# A helical minibinder against Aquifex aeolicus ThyX

The starting design was an 88-residue minibinder that laid three helices against the ThyX domain of flavin-dependent thymidylate synthase from Aquifex aeolicus.

Starting binder: SERDVRIILGFARSLREVKMQVPPDVEDAEDYLHRVLRTVRRLAPGLSPETKREMREIAEFYLEAMARHPHGTGEILRVLEELIEVLQ

Target: AVKERIKEAFPTTYGVIQRRGEIEDEELYSLPYTKDKAYVKEKIETSSGWIGLVDKLELETDMDFYTFVVECPLFVARQWMRHRFGSYNEVSKRYVGKEFLEFYLPKYIRKQAEKNKQASVDEPISESEVFIKKIENLISKSVKLYEEIIEKGGAKELARGVLPQFMKTRFYWTVPRISLDNFITLRTHEGAQKEIREFAEAIKEMVGYRGTDKKNVI

A model of the two together, with the target as the first chain:
Amino acid sequence: AVKERIKEAFPTTYGVIQRRGEIEDEELYSLPYTKDKAYVKEKIETSSGWIGLVDKLELETDMDFYTFVVECPLFVARQWMRHRFGSYNEVSKRYVGKEFLEFYLPKYIRKQAEKNKQASVDEPISESEVFIKKIENLISKSVKLYEEIIEKGGAKELARGVLPQFMKTRFYWTVPRISLDNFITLRTHEGAQKEIREFAEAIKEMVGYRGTDKKNVI
Amino acid sequence: SERDVRIILGFARSLREVKMQVPPDVEDAEDYLHRVLRTVRRLAPGLSPETKREMREIAEFYLEAMARHPHGTGEILRVLEELIEVLQ
Repeated sequence: AVKERIKEAFPTTYGVIQRRGEIEDEELYSLPYTKDKAYVKEKIETSSGWIGLVDKLELETDMDFYTFVVECPLFVARQWMRHRFGSYNEVSKRYVGKEFLEFYLPKYIRKQAEKNKQASVDEPISESEVFIKKIENLISKSVKLYEEIIEKGGAKELARGVLPQFMKTRFYWTVPRISLDNFITLRTHEGAQKEIREFAEAIKEMVGYRGTDKKNVI
Repeated sequence: SERDVRIILGFARSLREVKMQVPPDVEDAEDYLHRVLRTVRRLAPGLSPETKREMREIAEFYLEAMARHPHGTGEILRVLEELIEVLQ
């Protein structure tokens, strides 16, 4: 019954479901349903990646849901995925060649915050340009080593371990409104890391902010 | 209608999230499920019988799943039973 109503309402998404073969009922619920052939409705670039709005259900209820596609550095994704109340569907890039690898290169190295030892101030350190060049070289050498291991018959799953946390990943995030608002509250705070804060501000711009129950860290 | 399908999907997604949070965050799952119940109470009078039946079937699925779950709580089970009743 639900599957047939999904087919009628979302024929493009249903076609994807059919091509995947057997899909568990719960997986069916997590898919990014949209009628729009333009898969991403709205896209905002950040300094470290981009976020696109794929779909939304807005009935002004606690059951409102949003689906985003996110491309961000691995170190940002690790912080993001601490928000457990929501579904993450990774776009598989596990064993790709170097031409599909993308990396975040910061423009400068931010100063450590004095009051919050786990935060930063958005001012460059004096050696910033030197360290950015060193990071760029490290990325380049890491990619070359990755390729060399694979060329010599090394397992791709092990070789990827040499790639730095600046490597970008991509995932779909399907999230209820309350969890989304908690994400915005936590990640737009001045103590949040700049890179993830930029994503939170982009989300706020795309779908607004309805306030939060600050008891949830999700 | 498309609106009804989106309501059904929102409900299914909500109950799926409750189940997924149970071992690590039972209190959060219970709090969220109570919010879902409040929402469904408001929506149910305006829902078609067919939509309510489909939502009820989803709630019955999750009730059965949570009843077998080693970390399923009596509170989660009680609220799922109430959802089924509201969706009669």

All structures, and all judgments of stronger, weaker or unchanged binding, were computed rather than measured.

Helix 1 ran from the target's Arg5 and Phe10, past strand residues Leu57 and Phe65, to its Arg84–Gly86 loop. Helix 2 covered the target's Thr61–Met63 loop, and helix 3 reached its Arg5, Glu26 and Tyr29. Each mutant was built on, and compared with, the best design so far, called the reference.

## Q21D and T39Y

With Q21D and T39Y applied, predicted binding fell sharply. Binder Gln21 had hydrogen-bonded to the target's Arg84 backbone, and binder Thr39 had rested against target Thr61 and Met63. Tyrosine may have crowded that loop, but no reliable pose emerged to implicate either edit.

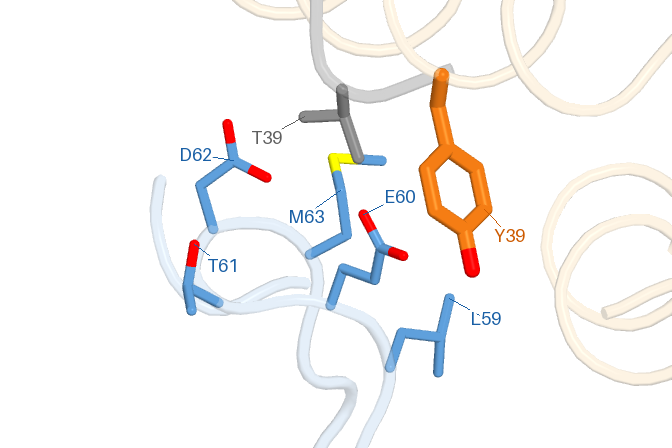
T39Y near target Thr61 and Met63, with the old side chain gray, the new orange and target residues blue. In every panel, a dashed line is a polar contact in that particular model; the text follows the consensus of the predictions, so the two can differ.

## Q21N and T39D

The modelled interface with Q21N and T39D was better, and this mutant became the reference. Binder Asn21 kept contact with target Phe85 but lost Arg84. Binder Asp39 hydrogen-bonded to the backbone of target Asp62, which also gained a salt bridge from binder Arg38. These bonds may have outweighed repulsion between the neighbouring carboxylates.

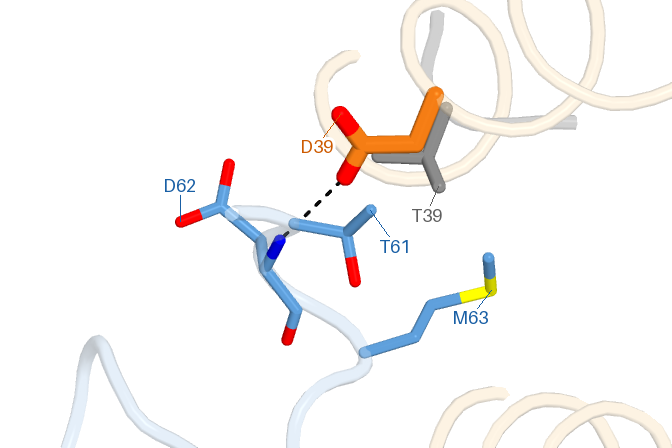
T39D beside target Thr61, Asp62 and Met63.

## I7Y and R13L

Carrying I7Y and R13L, the binder was predicted to attach about as firmly, so neither was kept. Its Tyr7 still lay against target Leu59. In a shifted pose, its Leu13 exchanged arginine's backbone hydrogen bonds to target Tyr29 and Leu31 for packing against Thr13 and Ile17, perhaps an even trade.

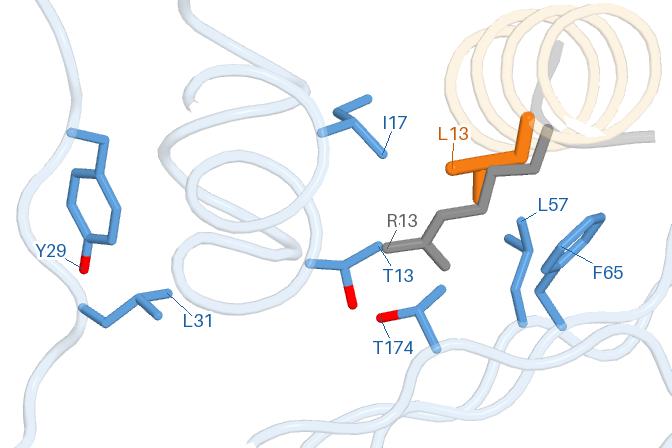
R13L among target Thr13, Ile17, Tyr29 and Phe65.

## I7A and N21V

With I7A and N21V, computed binding was greatly reduced. The replaced helix 1 residues had touched target Leu59 and Phe85, respectively. Alanine offers less packing surface and valine lacks a polar amide, but without a trustworthy pose the cause remained unclear.

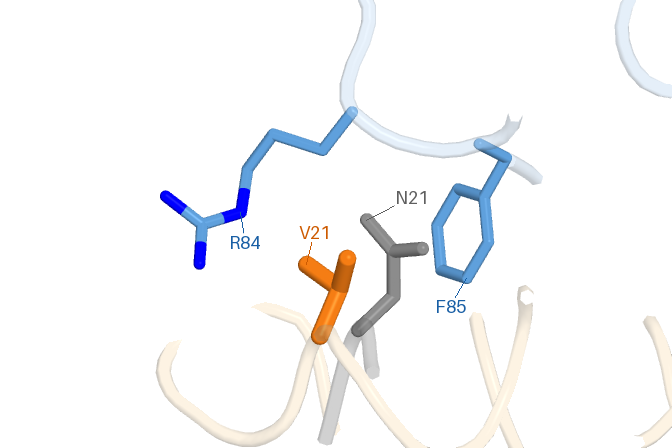
N21V near target Arg84 and Phe85, with the old binder laid onto the new pose.

## E17M and Y32F

The predicted interface for E17M and Y32F was probably worse than the reference's. Both binder residues still touched target Phe85, but position 17 lost its hydrogen bond to the target's Gly86 backbone, and position 32, lacking its hydroxyl, lost that to the Asp62 backbone.

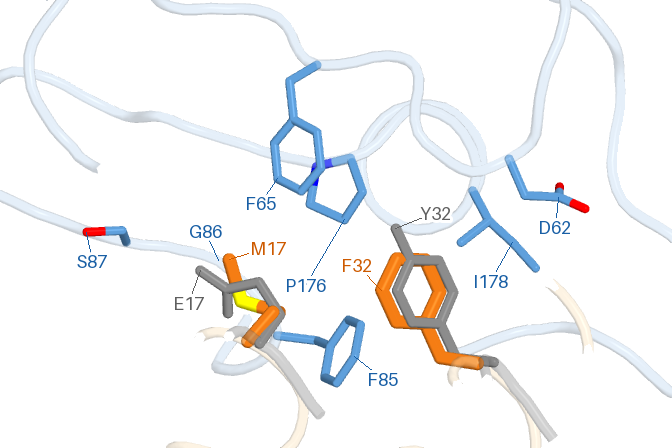
Y32F and E17M around target Asp62, Phe85 and Gly86.

## E17M and E54A

Carrying E17M and E54A, the binder was expected to hold about equally well, and the reference stood. Its flexible Met17 added packing against target Phe65 and Pro176, while its Ala54, on helix 3, gave up a salt bridge to target Arg5. The effects may have cancelled, or both been small.

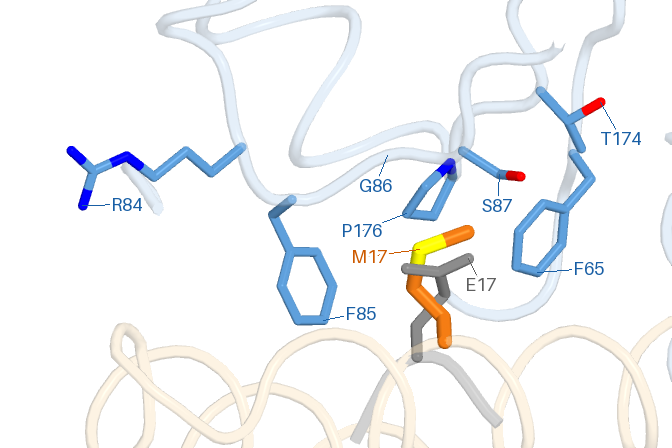
E17M among target Phe65, Phe85 and Pro176.

## R16A and E54A

With R16A and E54A applied, predicted binding was maintained; neither was kept. Binder Arg16 had hydrogen-bonded to target Glu26 and Ser87, whereas alanine touched Tyr29 and Ser30. The bridge to target Arg5 vanished again, suggesting that these polar links were dispensable.

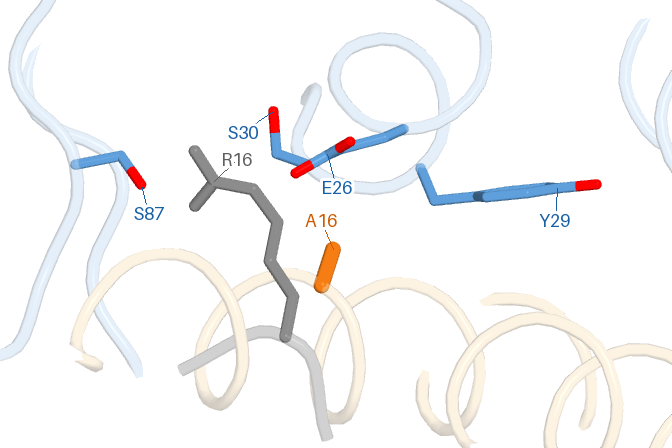
R16A near target Glu26, Tyr29, Ser30 and Ser87.

## R6K and D39S

The computed interface for R6K and D39S roughly matched the reference, which stayed. Binder Lys6 lacked arginine's salt bridge to target Asp55. Binder Ser39 removed the like-charge pairing and hydrogen-bonded to both backbone and side chain of target Asp62, possibly compensating.

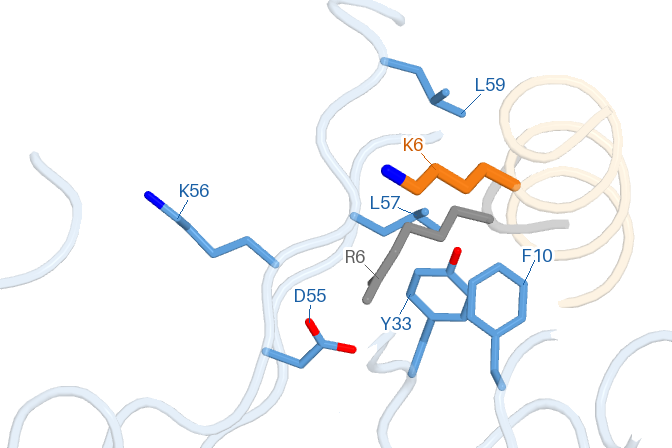
R6K near target Tyr33, Asp55 and Leu57.

## R42N and I58L

Carrying R42N and I58L, the binder attached with similar predicted firmness, and both were set aside. Its Asn42, shorter than arginine, lost a hydrogen bond to the target's Glu60 backbone, while its Leu58, on helix 3, settled against target Tyr29.

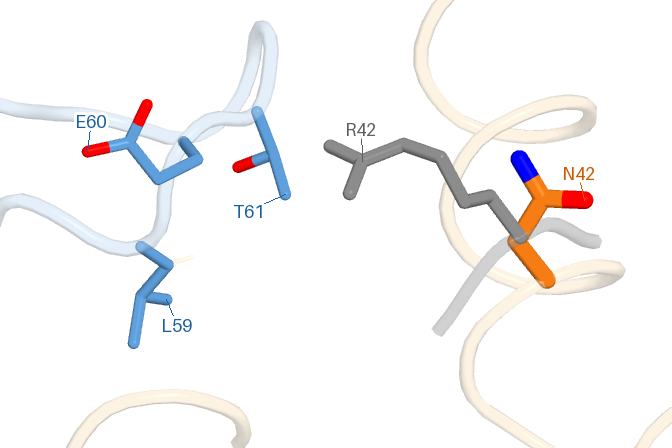
R42N beside target Leu59, Glu60 and Thr61.

## I8E, G10E and R42G

With I8E, G10E and R42G, modelled binding was far weaker. The pose shifted, binder Glu8 paired with target Lys3, and binder Gly42 lost the bond to target Glu60. Binder Glu10 pressed against target Met63 and Phe65, where burying a charge was plausibly costly, though no mutant isolated it.

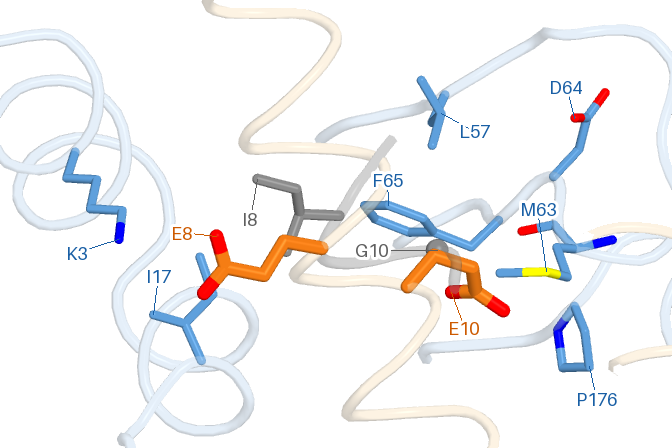
G10E and I8E with target Lys3, Met63 and Phe65.

## N21I and E54W

The predicted interface for N21I and E54W was about level with the reference and did not replace it. Binder Ile21 retained target Phe85. In a shifted pose, bulky binder Trp54 traded the bridge to target Arg5 for Val2, Lys3, Ile6 and Tyr14, without net benefit.

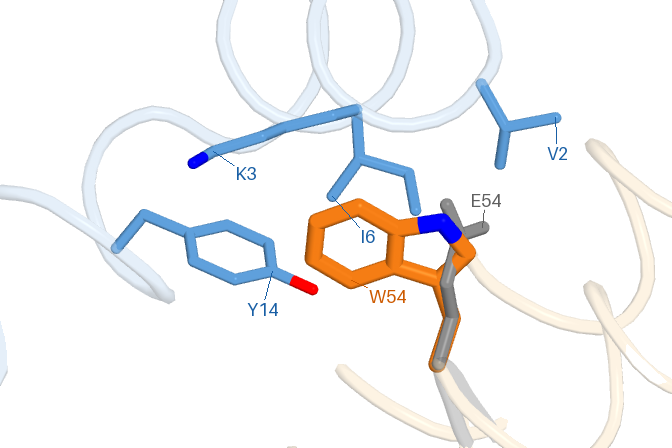
E54W near target Val2, Ile6 and Tyr14, with the old binder overlaid on the new pose.

## E17W and N21Q

Carrying E17W and N21Q, the binder was predicted to attach less firmly. Its Trp17 kept target Phe85 but left Gly86 for Asn216 and Ile218, and its Gln21 slipped off Phe85. The indole may have been too large for this site.

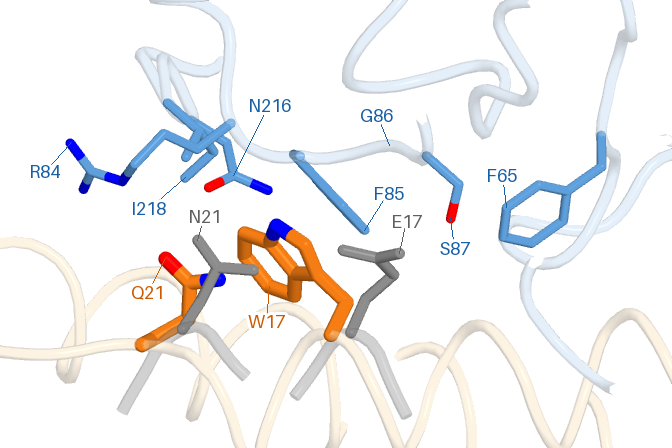
E17W and N21Q around target Phe85, Gly86 and Ile218.

## L9D and E17M

With L9D and E17M applied, predicted binding was enhanced, giving a new reference. The pose shifted: binder position 9 left target Tyr29 and Tyr33 for Ala9 and Leu57, and binder Arg13 replaced Arg6 as the partner of target Asp55. Binder Met17 nestled among target Phe65, Phe85, Gly86, Thr174 and Pro176. Since methionine had brought no gain in earlier pairings, the benefit may have depended on Asp9.

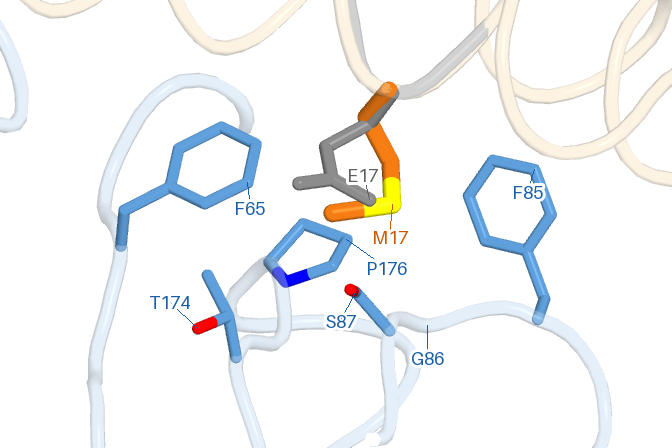
E17M among target Phe65, Phe85 and Thr174, with the old binder superposed on the new pose.

## P24K, D28G and A67S

The modelled interface for P24K, D28G and A67S was slightly better, and all three were kept. Binder Lys24 hydrogen-bonded to the backbone of target Arg84 and Gly86, which proline's side chain cannot do, a plausible source of the gain. Binder Gly28 largely withdrew from target Phe85, and binder position 67 still made no lasting contact.

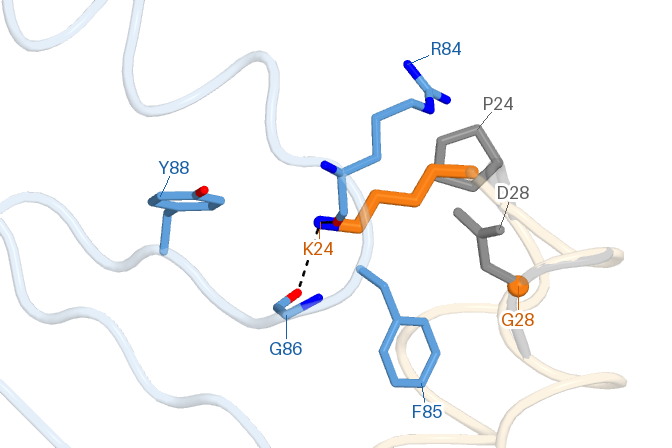
P24K and D28G near target Arg84–Gly86, with the old binder laid onto the new pose.

## V5I and R6F

Carrying V5I and R6F, the binder was expected to attach about as firmly; neither was kept. Its Ile5 reached target Val2 and Ile6. Its Phe6 lost a hydrogen bond to the target's Glu58 backbone but lay against Ile6, Phe10, Thr13 and Leu57, apparently an equivalent arrangement.

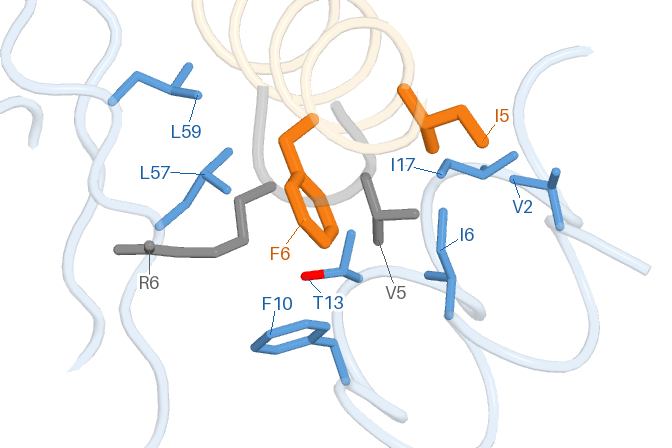
R6F and V5I near target Ile6, Phe10 and Leu57.

## What this target wants from a binder

The best design combined L9D, E17M, Q21N, P24K, D28G, T39D and A67S. It was predicted to bind far better than the start, through a confidently modelled interface.

Final binder: SERDVRIIDGFARSLRMVKMNVPKDVEGAEDYLHRVLRDVRRLAPGLSPETKREMREIAEFYLEAMSRHPHGTGEILRVLEELIEVLQ

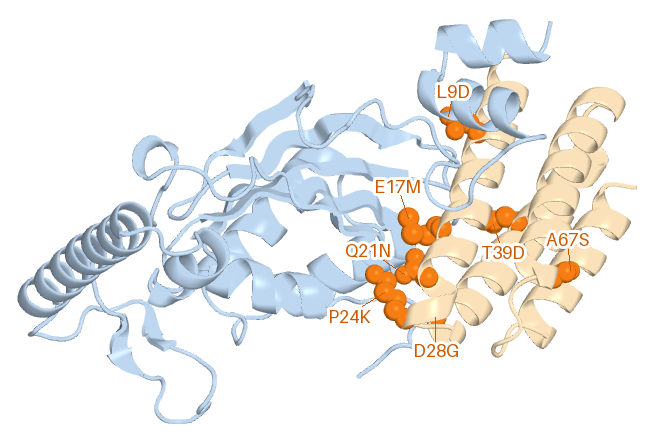
The final complex, with the target pale blue, the binder pale orange and changed side chains as orange spheres.

On binder helix 1, the predictions favored a flexible nonpolar Met17 against target Phe65 and Phe85, together with Asp9 beside target Leu57 and Arg13 paired with target Asp55. The binder's hydrogen-bond donors Asn21 and Lys24 engaged the backbone of the target's Arg84–Gly86 loop.

On helix 2, they favored surrounding target Asp62, with Tyr32 and a small polar residue at 39 bonding its backbone, and Arg35 and Arg38 matching its charge. The binder's nonpolar Phe11 and Val36 covered target Met63.

The predictions disfavored mutants with glutamate at binder position 10, tryptophan at 17, tyrosine at 39, alanine at 7, aspartate or valine at 21, and probably phenylalanine at 32, although each came with other edits. Extra hydrophobic contact with the target's N-terminal residues brought no predicted gain.